User: What surface does this nanobody cover on demethylmacrocin O-methyltransferase?

The target sequence is: MDPPLTELAMKHGTDKHREGKVLITRQGTTMAVGGHLYAPHYDFHFGPLRHRAINVLEIGVGGFEDPNAGGESLRMWKEYFSKAQIVSLDYYDKTALQEDRIRIYHGSQDDPALLKRMHDECGGFDVIVDDGSHRCDHVIASFKILFPLLRSGGIYAVEDLETSYWRVTGGSSTDLNATTSSMGFFKSLLDGLNHKEFEIAGYEPTYFDKHIVSMTFYHNLVIIYKGNNDEESNVMVNNEMPEALASLWPEFDWMKKT

The starting nanobody is: QVQLQESGGGLVQAGESLRLSCAASGGTSSLFGMGWFRQAPGKEREFVASILIQVDFPYAMDFVKGRFTISRDNSKNTLYLQMNSLKPEDTAVYYCAAKEDPDDYLDVSGYDYWGQGTQVTVSS

Co-folded model of the target and the binder:
């Protein structure tokens, strides 16, 4: 009997299903914040991987600078993914929270040398969850570094996309398409799902065009599948409209307009 | 076959700047990354900076961070290394390199194509 992730999220005291958490600021002020509704979405997407021998990375351990605080979601993932190795990193030293099937690194999520070393020492990743600093620049940097290192068929999740709209985290509520924000960046990747349809002679697809096969957006969460995005266009040949097909629609002269 | 040609090396005084260029030609269409390495006399070739082209991510080692800036002109397939505040310790042959695979981007062994190198000499 496999308990639903909603049960495990609450059992382990995470904020990933309904229940909020208490934050302590650097000034010592206590603040209560609400929880999220991520767990049902995660269970839907991660369910097929639940009993496979895989490597799962979650960026962020939690608990701020206390070396003995945090790790709730790592223990949730360990119970959910019955055969997985759970890997994490935190800006603060959380290595004291390591246990069987949970390995923790110390450093920044935007450090390519650290992320490469983690990948090589762990043997790669099948699932990556960004629950780290939530700074837009860190989210974007870690995605650019880690998505190429994610195994084909793997899943990349980014939590807490609300920071895309807040100036203190590098976001904007007045320029919703700014690619310097997390949401703006991820939205900018969407057209690449259809890159075979671009009418651009000699188009060279990016790594994201070639390997993002789907993106699903929920409230403050995006789920991205990696694979081979190589389905041929039903019409275009090498990003050009074939002349024979263009001649079939002379009365709809839009195909000849620039 | 990808070919790389460096230019812009020379002799300069400490504190001055140089801009290295690397023109890429031949089968460049799916290069994942390009970078700069350097080799001082009697030392091993070491990584300086790279751009992971296909994900648009520049990275430079800490020993040059803030002084060296890597950039690329996509329309000309040209990689640049802007070197500011040069020190005698930066004296080396600088090599342009390129790779097709996303793996091993910090290591000499991860790069498939190499230029002939350009000498940079920084006098005190």
């Amino acid at each position: 009997m496999d308990p639903p992730l909603t049960e495990l999220a609450m059992k382990h005291g995470t904020d990933k299903h309904r229940e909020g958490k208490v934050l302590i600021t650097r000034q010592g002020t206590t603040m209560a914040v609400g929880g999220h509704l991520y767990a049902p979405h995660y269970d839907f997407h991660f369910g097929p991987l639940r009993h496979r021998a895989i490597n799962v990375l979650e960026i962020g351990v939690g608990g701020f600078e206390d070396p003995n605080a945090g790790g709730e979601s790592l223990r949730m993932w360990k119970e959910y993914f019955s055969k997985a190795q759970i890997v994490s990193l935190d800006y603060y030293d959380k290595t004291a929270l390591q246990e069987d099937r949970i390995r923790i690194y110390h450093g920044s999520q935007d450090d390519p040398a650290l992320l490469k070393r983690m990948h090589d020492e762990c043997g790669g990743f099948d699932v990556i969850v960004d629950d780290g600093s939530h700074r837009c620049d860190h989210v974007i940097a870690s995605f650019k570094i880690l998505f190429p290192l994610l195994r084909s068929g793997g899943i990349y999740a980014v939590e807490d996309l609300e920071t895309s709209y807040w100036r203190v985290t590098g976001g904007s509520s007045t320029d919703l398409n700014a690619t310097t924000s997390s949401m703006g960046f991820f939205k900018s990747l969407l057209d690449g799902l259809n890159h075979k349809e671009f009418e651009i002679a000699g188009y060279e697809p990016t790594y994201f065009d070639k390997h993002i096969v789907s993106m699903t957006f929920y409230h403050n969460l995006v789920i991205i599948y990696k694979g081979n995005n190589d389905e041929e266009s039903n019409v275009m040949v090498n990003n050009e409209m074939p002349e024979a097909l263009a001649s079939l629609w002379p009365e709809f002269d839009w195909m000849k307009k620039t | 076959q990808v070919q790389l040609q460096e230019s812009g090396g020379g002799l300069v005084q400490a504190g001055e700047s140089l801009r290295l260029s690397c023109a890429a030609s031949g089968g460049t269409s799916s290069l994942f990354g390009m970078g700069w390495f350097r080799q001082a006399p009697g030392k091993e070739r070491e990584f300086v900076a790279s751009i992971l082209i296909q994900v648009d991510f520049p990275y430079a080692m800490d020993f040059v961070k803030g002084r060296f800036t890597i950039s690329r002109d996509n329309s000309k397939n040209t990689l640049y290394l802007q070197m500011n505040s040069l020190k005698p310790e930066d004296t080396a042959v600088y090599y342009c390199a390129a790779k097709e695979d996303p793996d091993d981007y910090l290591d000499v062994s991860g790069y498939d194509y190499w230029g002939q190198g350009t000498q940079v000499t920084v006098s005190s």

Expert: It covers a mostly helical patch. Target residues P112, I145, P148, Y207 and F208 offer hydrophobic surface, with charged K116, D120, K144 and K210 nearby. The nanobody's CDR2 reaches from P112 to K210, CDR1 meets P148 and Y207, and CDR3 lies near K116. Numbering is sequential along each chain, with no antibody scheme. Every structure and binding outcome here comes from computation, not measurement.

User: With the starting nanobody as the baseline, what does Q54L+Y105I do?

Expert: It ranks far worse, with no reliable binding pose. In the baseline, Q54 in CDR2 pairs its backbone with target Y207, rests against that residue and hydrogen-bonds to K210. Y105 in CDR3 contacts target P112 and K116 and hydrogen-bonds to the P112 backbone. Neither replacement has a side chain that can hydrogen-bond, so either could be responsible.

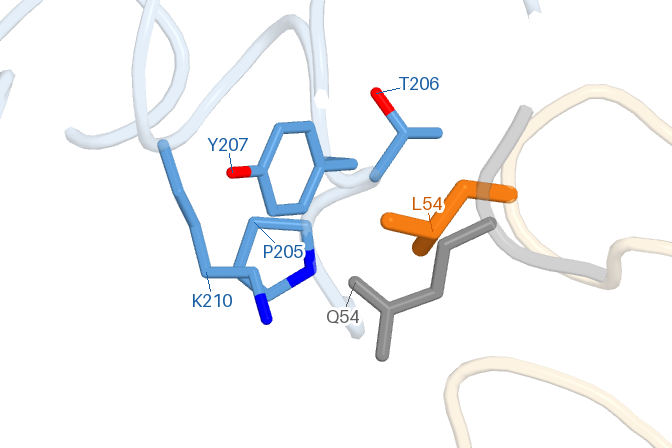
Q54L laid onto the baseline pose near target Y207 and K210, with the old side chain gray, the new one orange and target residues blue. These views use one predicted model apiece and draw its polar contacts as dashes; the text goes by what most predictions agree on, which may be fewer bonds.

User: How about S29L+Q54F?

Expert: The pair is predicted to be very harmful, and the placement becomes uncertain. Binder S29 in CDR1 only grazes target E204, an acid with little to offer leucine. Phenylalanine at 54 might seem suited to target Y207, but it cannot replace glutamine's hydrogen bond to K210.

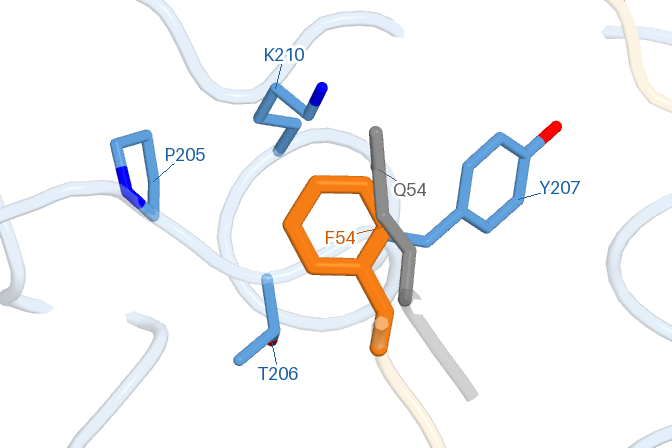
Q54F laid onto the baseline pose beside target P205, T206, Y207 and K210.

User: And Q54I+V55W+Y59W?

Expert: This mutant also ranks far worse and has no dependable pose. In CDR2, V55 nestles against target K144, Y207 and F208, while Y59 lies on P112. Tryptophans may crowd those sites, although the loss of binder Q54 could be enough by itself.

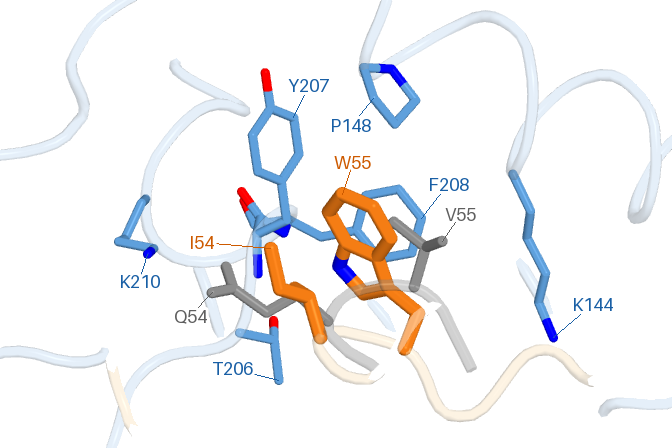
V55W and Q54I laid onto the baseline pose among target K144, Y207, F208 and K210.

User: What happens with P58T+E100L?

Expert: It is predicted to be helpful and becomes the baseline. Neither position, 58 in CDR2 or 100 in CDR3, touches the target consistently before or after. Elsewhere, binder D56 gains a salt bridge to target K144, and binder L106 reaches P112. Binder V55 leaves K144, and Y105 loses both its hydrogen bond to P112 and its contact with K116. Removing a proline and a charge may reshape the loops, but the contacts do not clearly explain the gain.

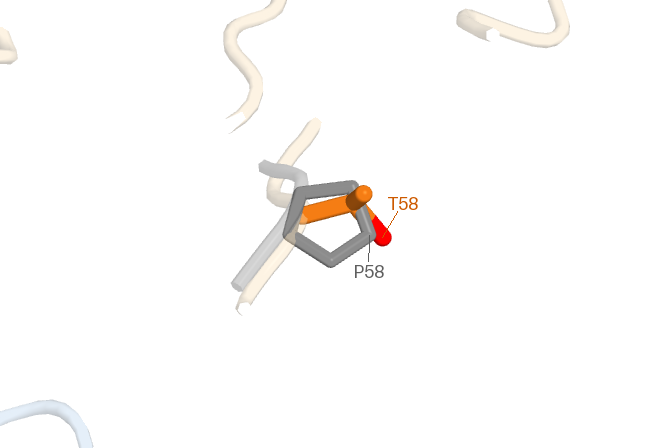
P58T, with no target residue close enough to be drawn.

User: What about F32R+Q54D+F57Y?

Expert: That combination is predicted to be strongly deleterious, leaving no credible pose. Binder F32 in CDR1 lies against target P148 and Y207, and binder F57 in CDR2 sits among P112, A141, K144 and I145. The mutations bring a charge and a hydroxyl into these largely nonpolar contacts, while aspartate shortens the reach toward K210. Any of these could matter.

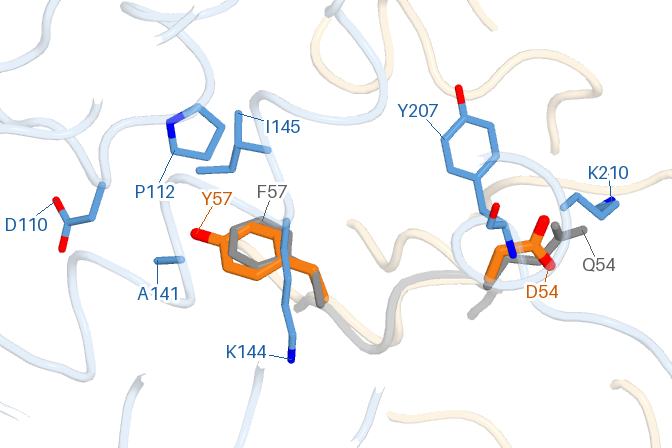
F57Y and Q54D with target P112, A141, K144, I145, Y207 and K210.

User: How does F57M+D103M fare?

Expert: It ranks far worse, without a trustworthy pose. In this baseline, binder D103 in CDR3 merely brushes target L149, so the extensive contacts of binder F57 make that mutation the likelier cause. Methionine is hydrophobic, but a flexible chain may fill the space between P112 and I145 less well than a flat ring.

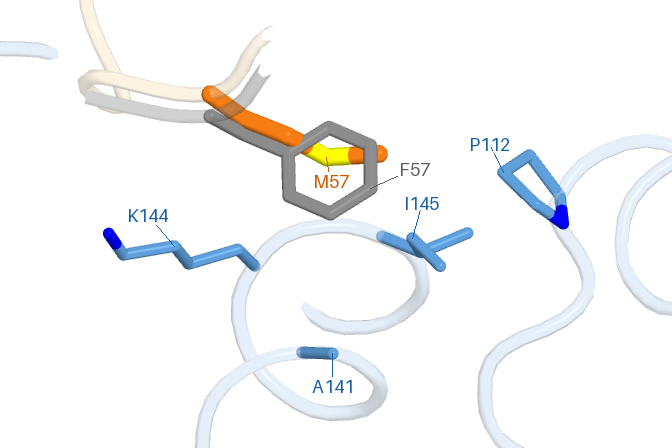
F57M among target P112, A141, K144 and I145.

User: What of F32L+P102S+D104E?

Expert: The prediction is that it is very harmful, and no clear pose emerges. Binder F32 and the CDR3 residue P102 both lean on target P148 and Y207, so replacing both rings plausibly weakens one shared patch. Binder D104 forms a salt bridge with target K116, close to the like-charged D120. Glutamate keeps that charge but changes its reach.

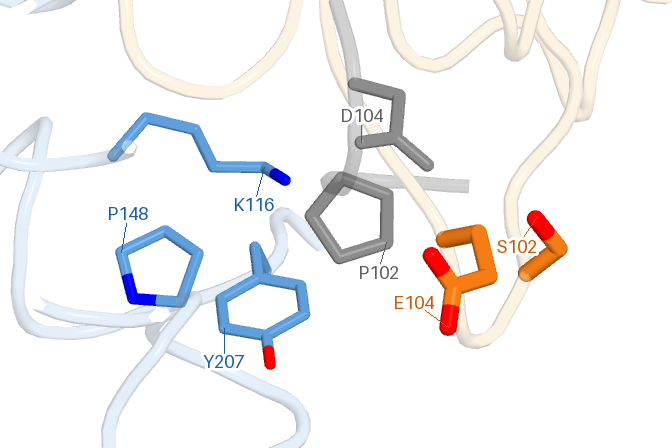
D104E and P102S laid onto the baseline pose near target K116, P148 and Y207.

User: And Q54R+Y105W?

Expert: It ranks far worse, and the model cannot place it with confidence. Arginine puts a positive charge where glutamine hydrogen-bonds to the positive target K210, which suggests repulsion. Tryptophan also adds bulk where binder Y105 meets target P112, and the two effects cannot be separated.

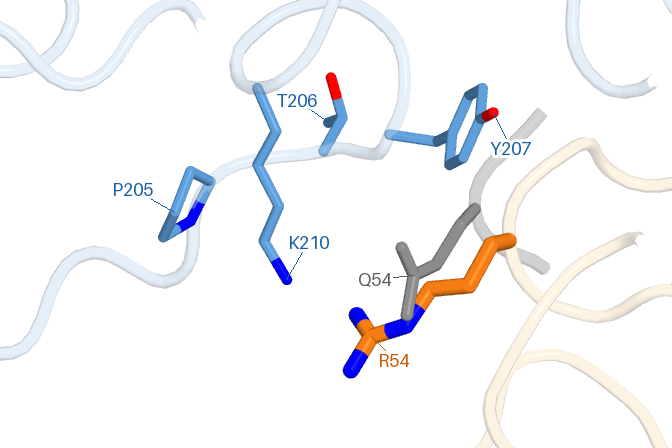
Q54R beside target P205, T206, Y207 and K210.

User: What does D56N+Y105Q do?

Expert: It is predicted to be neutral, so the baseline stays. Binder N56 keeps the backbone hydrogen bond to target K144 but loses the salt bridge. Binder Q105 only skims P112, and L106 loses its contact there. In exchange, binder V55 returns to K144 and D103 forms a salt bridge with K116, which may offset the losses. An aromatic ring at 105 is apparently not essential.

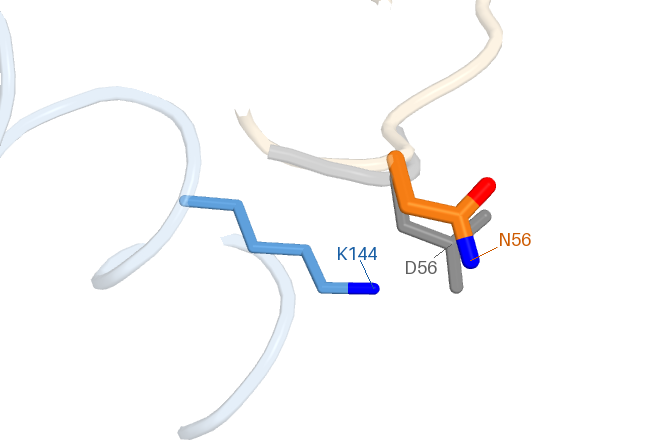
D56N next to target K144.

User: How about S29E+V55E+F57Y?

Expert: A strongly deleterious effect is predicted, with no settled pose. Glutamate at 29 brings a like charge toward target E204. At 55, it puts a charge where valine contacts the rings of target Y207 and F208. Tyrosine adds a hydroxyl to binder F57's mostly hydrophobic site. Each is a plausible liability.

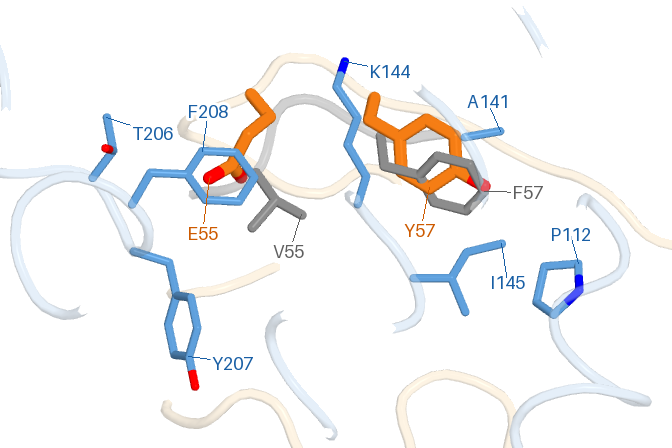
F57Y and V55E laid onto the baseline pose near target P112, I145, Y207 and F208.

User: And S29T+D56N?

Expert: This one ranks worse. Binder T29 makes fuller contact with target E204 than serine does, while N56 again keeps the backbone hydrogen bond to K144 and loses the salt bridge. No compensating salt bridge appears this time, which could explain the difference from D56N+Y105Q, though threonine may also carry a cost.

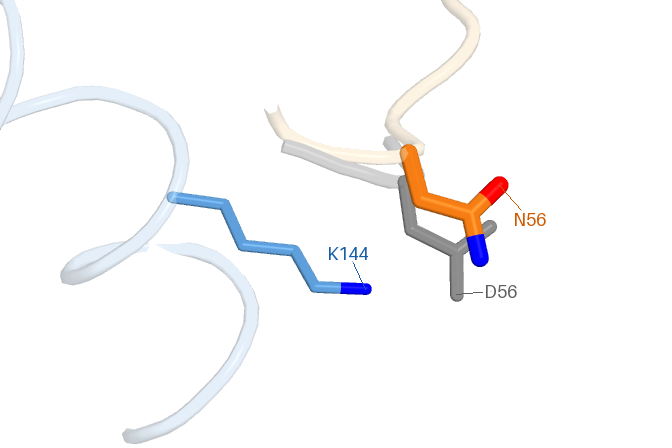
D56N alongside target K144.

User: What happens with F32V+Y59M+L106E?

Expert: It is predicted to be very harmful, and its pose is unresolved. Valine has less surface than binder F32 to cover target P148 and Y207, and methionine removes the ring of Y59 from P112. Glutamate puts a charge where L106 in CDR3 touches the nonpolar target P112 and A113. The loss may be cumulative.

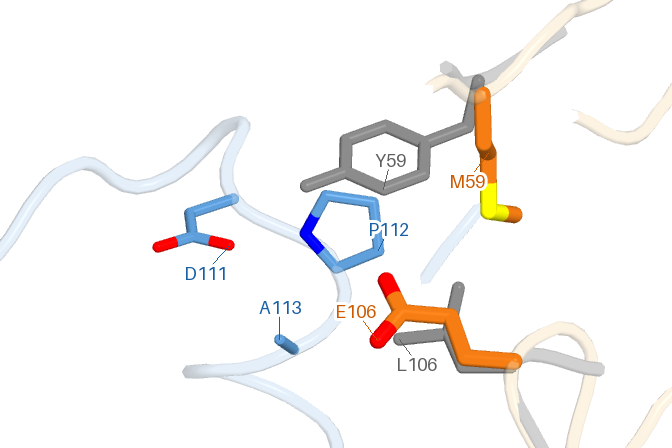
L106E and Y59M laid onto the baseline pose by target D111, P112 and A113.

User: What about F32Y+K99I?

Expert: It ranks better, and both mutations join the baseline. Binder Y32 keeps an aromatic ring against target Y207, although the contact with P148 drops out in this model. Position 99 in CDR3 has no lasting target contact as lysine or isoleucine. With no new contact to explain the gain, an effect on the loop's own structure is one possibility.

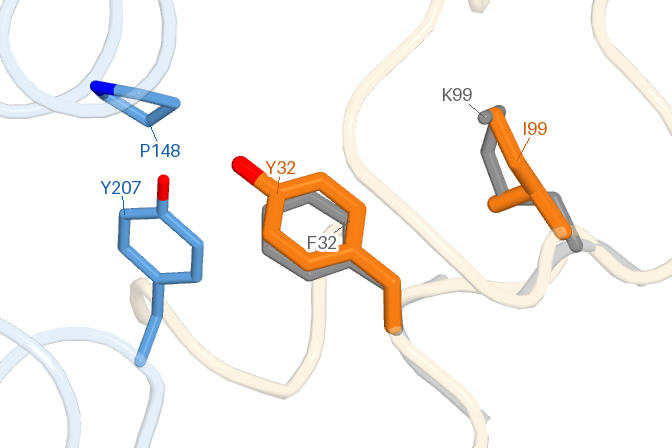
F32Y and K99I, with target P148 and Y207.

User: How does F57L+P102D+Y105L do?

Expert: The mutant ranks far worse and lacks a convincing pose. Leucines replace the binder's aromatic rings at 57 and 105, both of which contact target P112, and aspartate brings a charge to where proline meets P148 and Y207. Since glutamine is tolerated at 105 in another mutant, the other positions are stronger suspects.

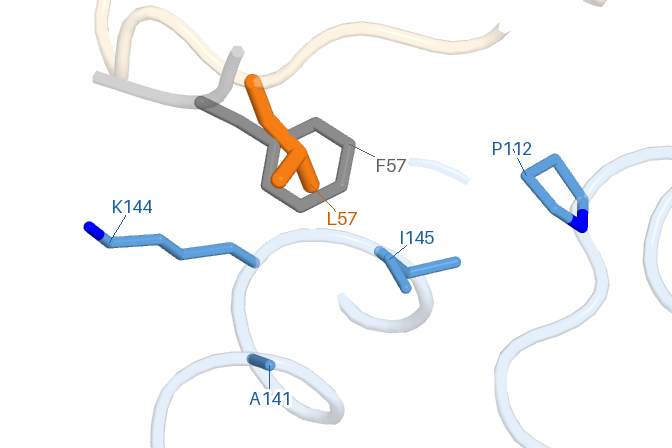
F57L surrounded by target P112, A141, K144 and I145.

User: And L52F+D104G+Y105F?

Expert: It is predicted to be highly beneficial and becomes the baseline. Binder Y105 contacts only target P112, whereas F105 also reaches K116 and L149. G104 largely gives up aspartate's contact with K116, but binder L106 moves from P112 to that lysine, and binder D107 forms a salt bridge with it, albeit near the acidic D120. Position 52 in CDR2 makes no consistent target contact either way. Glycine may let CDR3 resettle while the less polar ring suits L149, but no single mutation can take the credit.

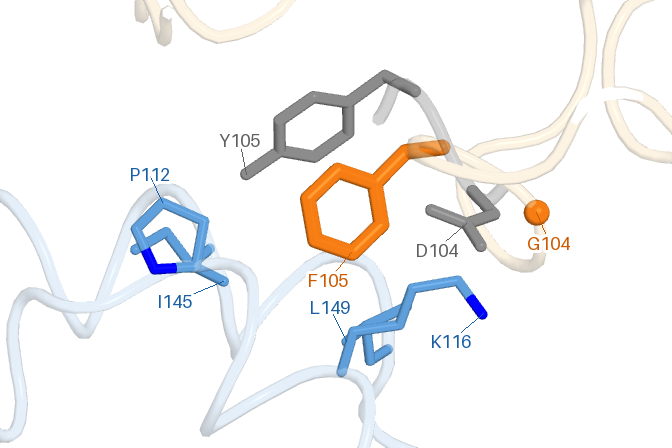
Y105F and D104G near target P112, K116, I145 and L149.

User: What does Q54E+D107S do?

Expert: It ranks far worse, so the baseline stands. Binder E54 keeps the backbone pairing and contact with target Y207 and turns the hydrogen bond to K210 into a salt bridge. However, binder S107 loses touch with the target, removing the K116 salt bridge, and L106 comes off K116 too. That loss is the more visible explanation, though a charge at 54 may also be costly to partly bury.

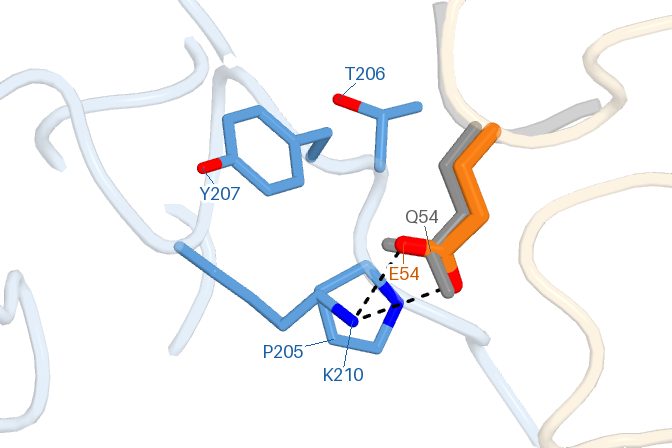
Q54E beside target P205, T206, Y207 and K210.

User: Which design comes out best, and what does this target want from a binder?

Expert: The best carries F32Y+L52F+P58T+K99I+E100L+D104G+Y105F. It ranks far better than the start and has a confidently predicted interface.

Its sequence is: QVQLQESGGGLVQAGESLRLSCAASGGTSSLYGMGWFRQAPGKEREFVASIFIQVDFTYAMDFVKGRFTISRDNSKNTLYLQMNSLKPEDTAVYYCAAILDPDGFLDVSGYDYWGQGTQVTVSS

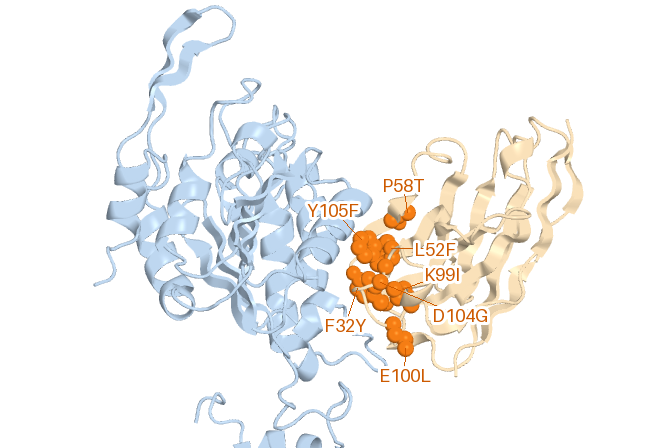
The whole final complex, with the target pale blue, the binder pale orange and side chains that differ from the start as orange spheres.

The predictions favor keeping the CDR2 contacts: Q54 against target Y207 and K210, a compact hydrophobic V55 on Y207 and F208, an acidic D56 by K144, and aromatic F57 and Y59 on P112, with F57 also reaching I145. They favor an aromatic residue at binder position 32 and proline at 102, both covering target P148 and Y207 in the final model. In CDR3, the preferred arrangement has F105 spanning target P112, K116 and L149, a hydrophobic L106 on A113 and K116, and an acidic D107 paired with K116. Binder positions without direct contact are worth exploring, since every improved mutant changes at least one.

The predictions argue against replacing binder Q54 or F57, losing the ring at 32, putting charges on the nonpolar contacts, or leaving target K116 without an acidic partner. Because every mutant combines mutations, these preferences are inferences about each position.